# Minibinder substitutions against DNA polymerase III subunit psi

The target is the psi subunit of DNA polymerase III from Polynucleobacter, or possibly one domain of it.

Target sequence: MNTLSNSNSALLKEMGISEWVAKDSAQAPQIEEPTPVSSQAKPRGIWWFFGIKPKGDAEILFQNLIRVLGLDSKEWLWCEPANKAKLARPDEALPVISIAFGGQAVQAMTGERDPLEELRDTILELNREGLEEIPLVPSFTLEHFIARPQDKRLLWQDLLLAKSVLHSL

Starting binder, a 71-residue minibinder: SRRRIEEEARRLKREKREYIEELRRRGNLSPDARELLDAFAEEVDEESPRETLAFSLEEFVLFIRAVLPLQ

Backbone model:
Amino acid sequence: MNTLSNSNSALLKEMGISEWVAKDSAQAPQIEEPTPVSSQAKPRGIWWFFGIKPKGDAEILFQNLIRVLGLDSKEWLWCEPANKAKLARPDEALPVISIAFGGQAVQAMTGERDPLEELRDTILELNREGLEEIPLVPSFTLEHFIARPQDKRLLWQDLLLAKSVLHSL
Amino acid sequence: SRRRIEEEARRLKREKREYIEELRRRGNLSPDARELLDAFAEEVDEESPRETLAFSLEEFVLFIRAVLPLQ
Repeated sequence: MNTLSNSNSALLKEMGISEWVAKDSAQAPQIEEPTPVSSQAKPRGIWWFFGIKPKGDAEILFQNLIRVLGLDSKEWLWCEPANKAKLARPDEALPVISIAFGGQAVQAMTGERDPLEELRDTILELNREGLEEIPLVPSFTLEHFIARPQDKRLLWQDLLLAKSVLHSL
Repeated sequence: SRRRIEEEARRLKREKREYIEELRRRGNLSPDARELLDAFAEEVDEESPRETLAFSLEEFVLFIRAVLPLQ
């Protein structure tokens, strides 16, 4: 049971990551395999994530990002670049936004050879026949953000860009 | 409509900044956590209205909690 309630006094909790200092502040709720309660509209879009599958702390960060974005299990997938040929359009005419984590994933998915630092803040297209219109946001690996926490501001920027592009579709 | 969007974004920016200040007031943050919060305060200030509205306060809070270093 747990909602990330609106009020600022309602601290969340307890995601499975209850590792930060405000834990005892008498709050607030959990991860659970919940059915989404807001059944109001169709999903806002489908998110494709590309990269080597994260493990350890990077996997935890990824699951937190899914929660931040409000995605249920049918609204996202993770695909390693080696499996690019297996991608297929979603059954529905929903917009798709993608994020590639790391320069190798970006190059594999788009063909762009420029350094990742030069590609961030741009929107690239998938280099995959039949899916070229799907936009891709380049980002660092999740492991990069674990190793360099100061760069997590850049992760936020990449999420902002992706969401902005998705809303334009 | 543009005026209304800009007013809503300003309100949301204020709420996000207030959350950051609440975390600072608790006083038990590591130097690294404090430095990261300062960077997020600056990021919020620099966002355009559309960027600010891309994430609700609740989503912003979730992100900050997900990335803030433990003490």

The site is mainly helical. It spans target residues L61 to G70 and P149 to H167, plus a segment near M15, and mixes nonpolar side chains with lysines and arginines. All structures and binding effects described here are computed, not measured. Each trial is compared with the parent sequence, the best design up to that point.

## Trial 1: E47Q and A54E

Adding E47Q and A54E to the binder should make binding tighter. Loop residue 47 gives up its hydrogen bond to target W156. In helix 3, E54 keeps alanine's backbone hydrogen bond to target K163, reaches target L160 and S164, and hydrogen-bonds to target H167. The binder shifts, bringing its E51 against target L160. The longer reach at 54 plausibly explains the gain, although neither substitution is tested alone. Both are carried forward.

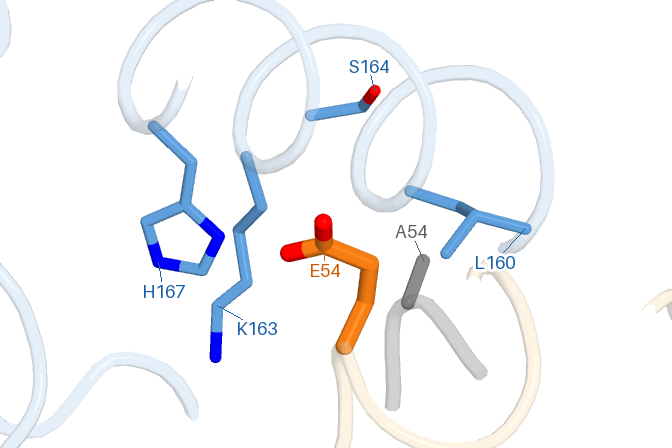
A54E beside target L160, K163, S164 and H167, with the old side chain gray, the new one orange and target residues blue. The close-ups each come from a single predicted structure, whose polar contacts are dashed; the description keeps to bonds found in a majority of the models.

## Trial 2: E43T and E58L

In brief, the prediction for E43T with E58L is much worse binding. In helix 2, binder E43 forms a salt bridge with target R153 and a hydrogen bond to target Q157. Threonine only grazes them, probably because it is too short. Binder position 58 is marginal with either side chain, which points to 43 as the likelier cause. The parent sequence stands.

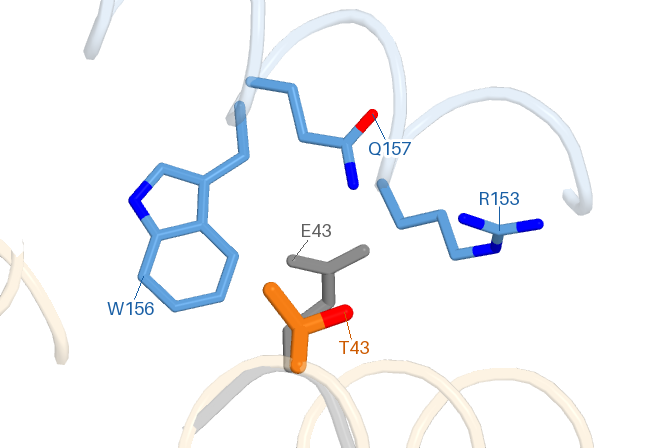
E43T near target R153, W156 and Q157, with the old binder laid onto the new pose.

## Trial 3: E59Q

The substitution modeled here is E59Q, and it appears to enhance binding. This helix 4 residue trades a salt bridge with target K163 for a hydrogen bond to the backbone of target V68, and rests against that valine. Unlike a carboxylate, an amide can donate to a backbone carbonyl, and it may also cost less to bury beside a nonpolar residue. E59Q joins the parent sequence.

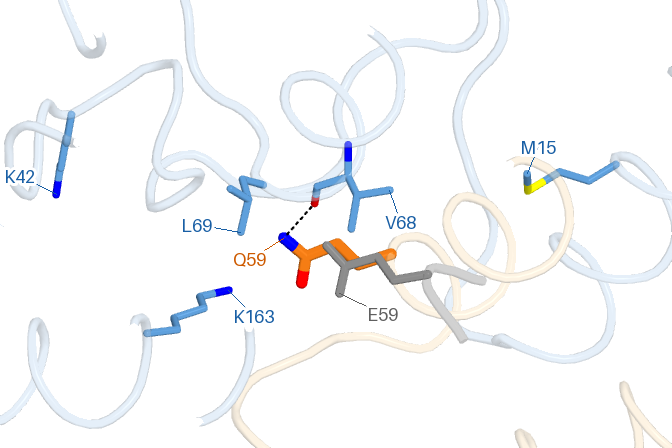
E59Q with target M15, K42, V68, L69 and K163.

## Trial 4: L36V, F40R, E54D and R65D

Together, L36V, F40R, E54D and R65D amount to a large predicted loss for binding. No reliable placement of the binder emerges, so only the old contacts offer clues. Binder L36 lies against target K152, F40 covers target R153 and W156, and E54 reaches target H167, while R65 has no stable partner. Arginine at 40 could repel target R153, and the shorter residues at 36 and 54 could fall short of their partners. None is adopted.

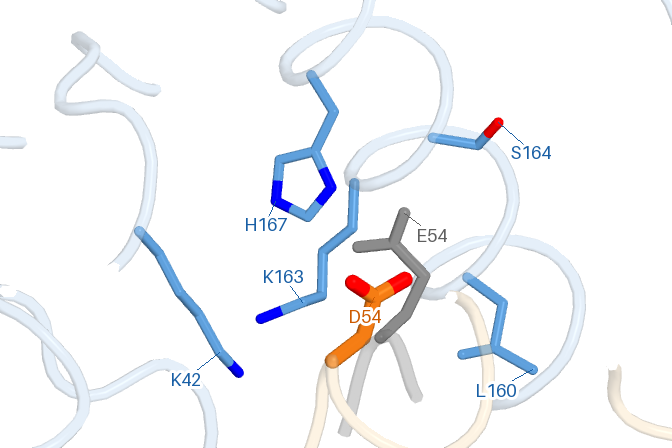
E54D with target K42, L160, K163, S164 and H167.

## Trial 5: A39W and F55R

Following A39W and F55R, predicted binding is sharply reduced, and the complex cannot be modeled with confidence. Binder A39 only brushes target R153, whereas loop residue F55 nestles among target L69, W156, L159, L160 and K163. Arginine would bring charge into this largely nonpolar patch, beside a lysine, though the bulk of W39 may also contribute. Both are discarded.

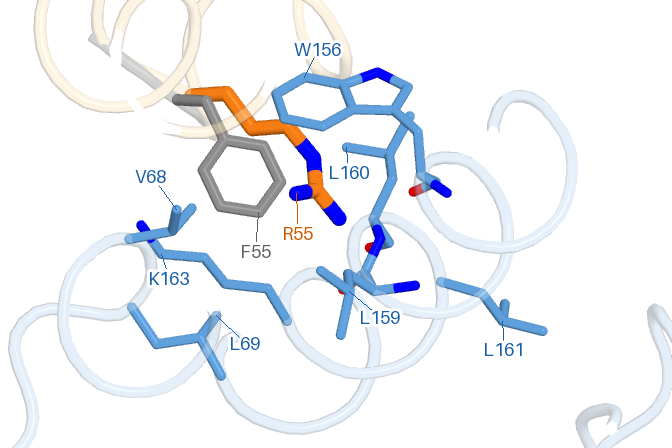
F55R laid onto the earlier design's pose, among target V68, L69, W156, L159, L160, L161 and K163.

## Trial 6: K16R, E43M, L62D and A66Y

Carrying K16R, E43M, L62D and A66Y, the binder is predicted to interact more strongly than the parent sequence does. M43 loses glutamate's polar bonds but still spans target R153, W156 and Q157, suggesting that reach matters more than charge here. In helix 4, D62 turns a simple contact with target R67 into a salt bridge. Y66 lies against the same arginine and makes a backbone hydrogen bond to target N64.

Binder R16 only skims target W156, but a shift in position brings L23 and R26, also in helix 1, onto target I17. The credit cannot be divided, and all four substitutions are carried forward.

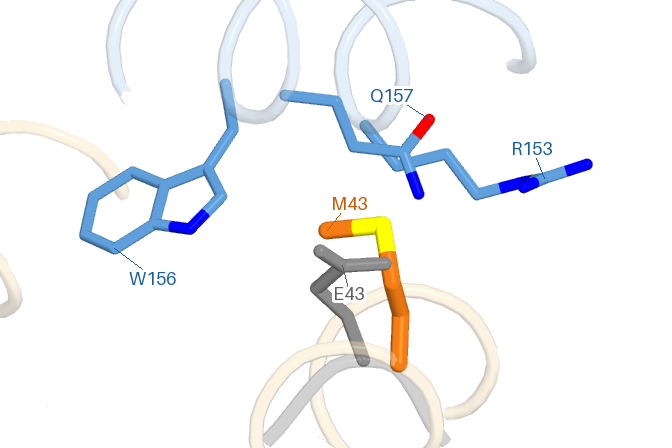
E43M with target R153, W156 and Q157.

## Trial 7: E22H, F55V, L57K and L68H

Introducing E22H, F55V, L57K and L68H should make binding far weaker, and no dependable bound arrangement is found. Binder positions 22, 57 and 68 have little or no target contact in the parent sequence. Suspicion therefore falls on F55V, since valine is nonpolar but probably too small to bridge target W156, L159 and L160. The set is dropped.

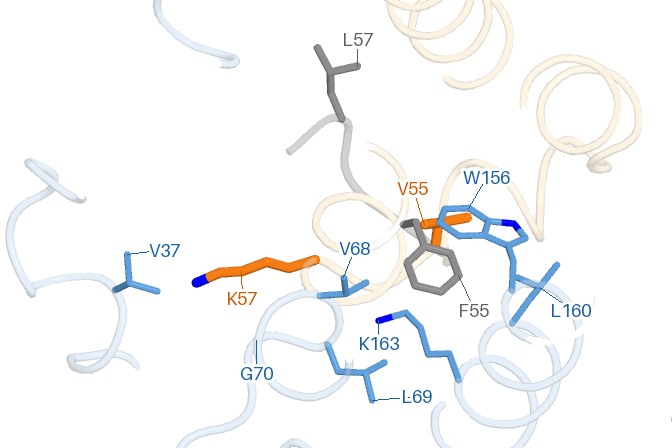
F55V and L57K laid onto the earlier design's pose, near target V37, V68, L69, G70, W156, L160 and K163.

## Trial 8: L70V

In a word, the predicted effect of L70V is neutral. Binder L70, in the terminal loop, hardly reaches target K23, so shortening it sacrifices little. Binder L23 and R26 also slip off target I17 without evident cost. Leucine is retained.

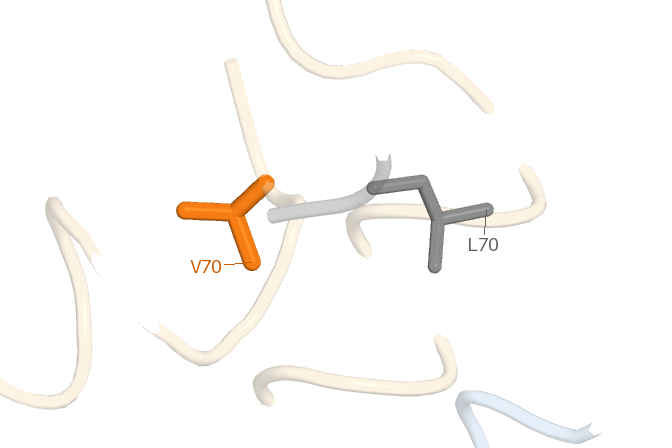
L70V with the old binder laid onto the new pose and no target residue close enough to draw.

## Trial 9: F55M and P69S

Modeled in this case are F55M and P69S, which appear to impair binding severely and leave the binder's position uncertain. Binder P69 is only at the fringe of target K152, though serine could loosen the loop. Methionine at 55 is sizeable and nonpolar but lacks a rigid, flat ring, which the patch around target W156 may need. Neither is kept.

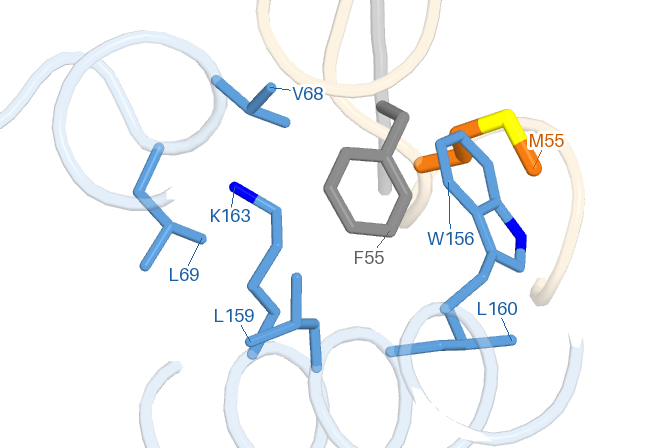
F55M laid onto the earlier design's pose, among target V68, L69, W156, L159, L160 and K163.

## Trial 10: A39W, Q47F, V67W and P69F

Taken together, A39W, Q47F, V67W and P69F are a heavy loss for predicted binding. Each new ring finds a partner on the target: W39 meets R153 and W156, F47 meets W156 and L160, and F69 meets K13. Binder W67 loses valine's contact with target N64 but extends to target L155. These contacts do not explain the loss. The binder docks differently, however, so the added bulk may be incompatible with the earlier fit. The parent sequence is unchanged.

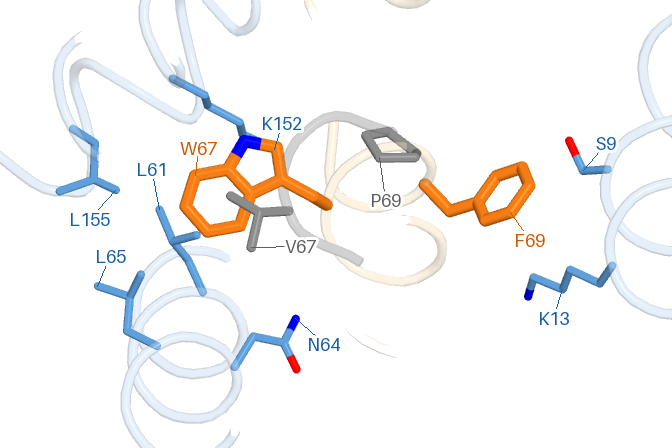
V67W and P69F with target S9, K13, L61, N64, L65, K152 and L155.

## Trial 11: N28G

Following N28G, predicted binding is essentially unaltered. This binder loop position has no persistent target contact as either residue, so removing the side chain presumably costs little. Asparagine stays.

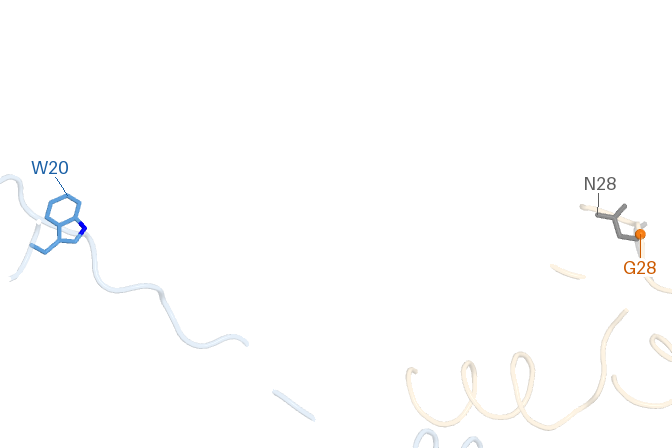
N28G with target W20.

## Trial 12: R65F

Carrying R65F, the binder forms a predicted interaction that roughly matches that of the parent sequence. Its helix 4 arginine pairs with target E19, whereas phenylalanine leans on target M15. The nonpolar contact may offset the lost salt bridge, or both may be minor. Arginine is retained.

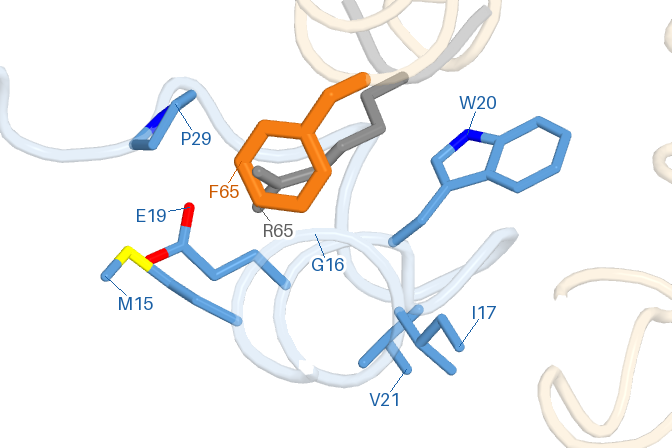
R65F with target M15, G16, I17, E19, W20, V21 and P29.

## Trial 13: R65E and Y66L

Adding R65E and Y66L should make binding weaker. Binder E65 loses the salt bridge to target E19, gains no replacement, and may be repelled by it. Binder L66 touches target L61 and N64 but gives up the contact with target R67 and the backbone hydrogen bond to N64. Since trial 12 tolerates losing the salt bridge, the new negative charge or the missing ring is the likelier cause. Both substitutions are set aside.

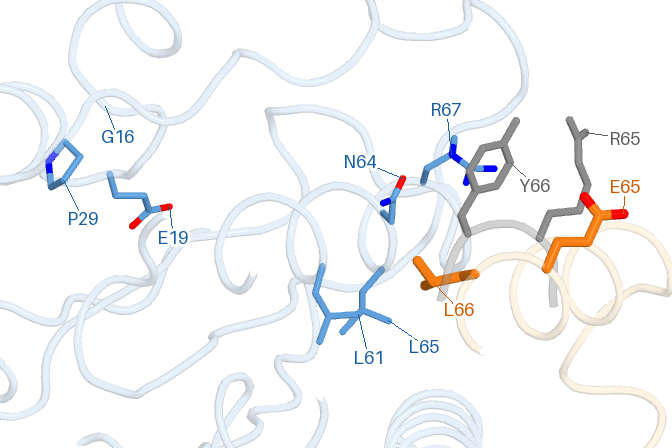
R65E and Y66L with target G16, E19, P29, L61, N64, L65 and R67.

## Trial 14: Y19N, R26I, A39I and L70M

Summed up in a word, Y19N, R26I, A39I and L70M are neutral in the prediction. In helix 1, N19 leaves target I17 for N8 and L12, while I26 keeps target I17 and adds K13. Binder I39 remains peripheral. Binder M70 settles against target D57, I60 and L61, with a backbone hydrogen bond to target K152. The contacts alone do not explain why this brings no gain. None is carried forward.

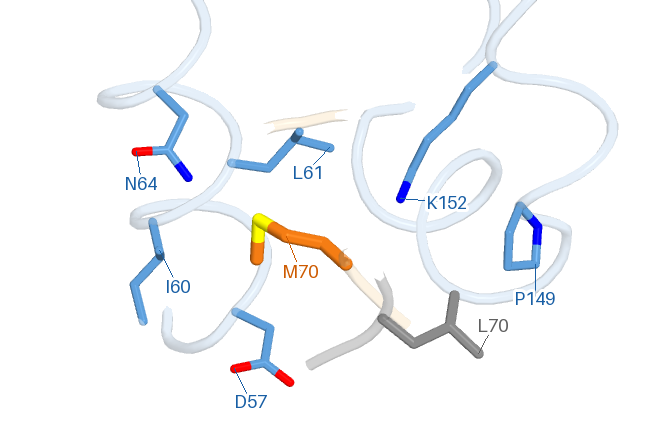
L70M with target D57, I60, L61, N64, P149 and K152.

## Trial 15: M43Q and V67M

The pair modeled here, M43Q and V67M, appears to leave binding about the same. Binder Q43 hydrogen-bonds to target R153 but loses target W156, to which binder Q47 now hydrogen-bonds. Binder M67 preserves valine's contacts with target L61, N64, L65 and K152 and adds V68, suggesting room for a flexible nonpolar chain. The parent sequence stands.

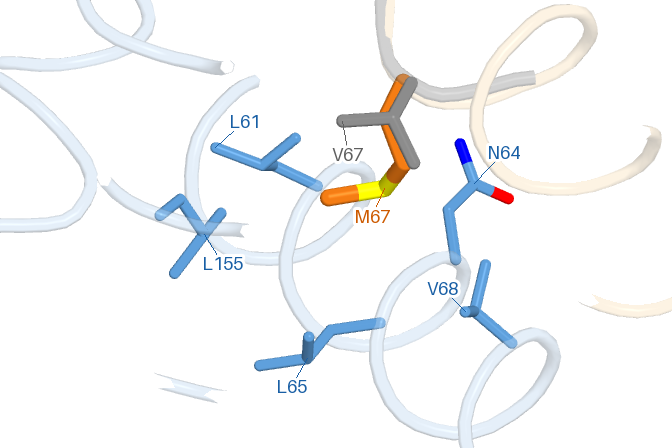
V67M with target L61, N64, L65, V68 and L155.

## Trial 16: M43Q and L57M

On balance, M43Q with L57M makes no appreciable difference to predicted binding. Binder position 57 stays clear of the target, and Q43 repeats its hydrogen bonds to target R153. Glutamine and methionine are similar in length and seem to serve about equally, one through polar bonds and the other through nonpolar contact. Neither substitution is adopted.

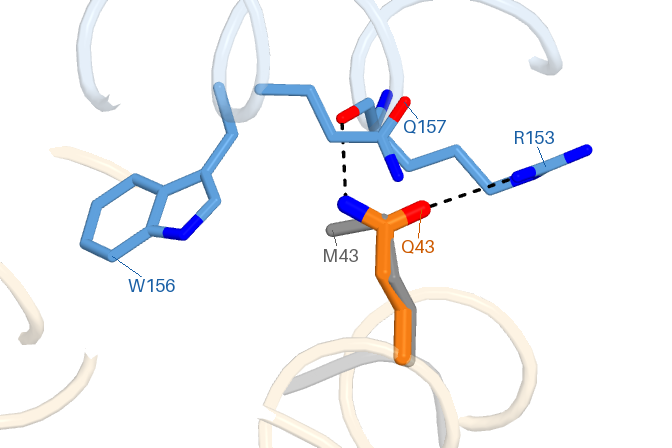
M43Q with target R153, W156 and Q157.

## Resulting design and the target's preferences

The best design comes from trial 6 and carries K16R, E43M, E47Q, A54E, E59Q, L62D and A66Y. It is predicted to bind far better than the starting binder, with a confidently modeled interface.

Final sequence: SRRRIEEEARRLKRERREYIEELRRRGNLSPDARELLDAFAEMVDEQSPRETLEFSLEQFVDFIRYVLPLQ

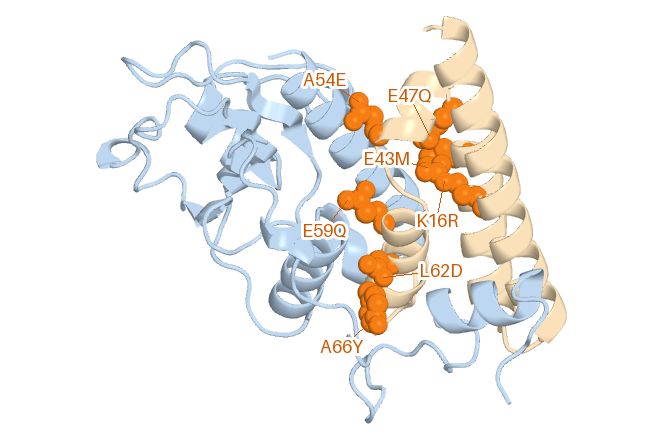
The final complex, with the target pale blue, the binder pale orange and side chains that differ from the start as orange spheres.

The predictions favor an aromatic core of binder F40, F55, F60 and F63 around target W156. Every variant replacing F55 or F40 fares much worse, although each also carries other substitutions. Binder position 43 appears to need a long side chain across target R153 and Q157, with methionine and glutamine both suitable, and glutamate at 54 supplies the reach to target H167.

Along helix 4, the clearest preference is glutamine over glutamate at 59, facing the backbone of target V68. The favored combination also includes aspartate at 62 and tyrosine at 66 against target R67, and valine or methionine at 67 against target L61 and L65. Binder positions 28 and 70 look tolerant, as do the helix 1 contacts with target I17. The predictions argue against shortening binder residue 43, placing an acid at 65 near target E19, or adding several bulky rings at once.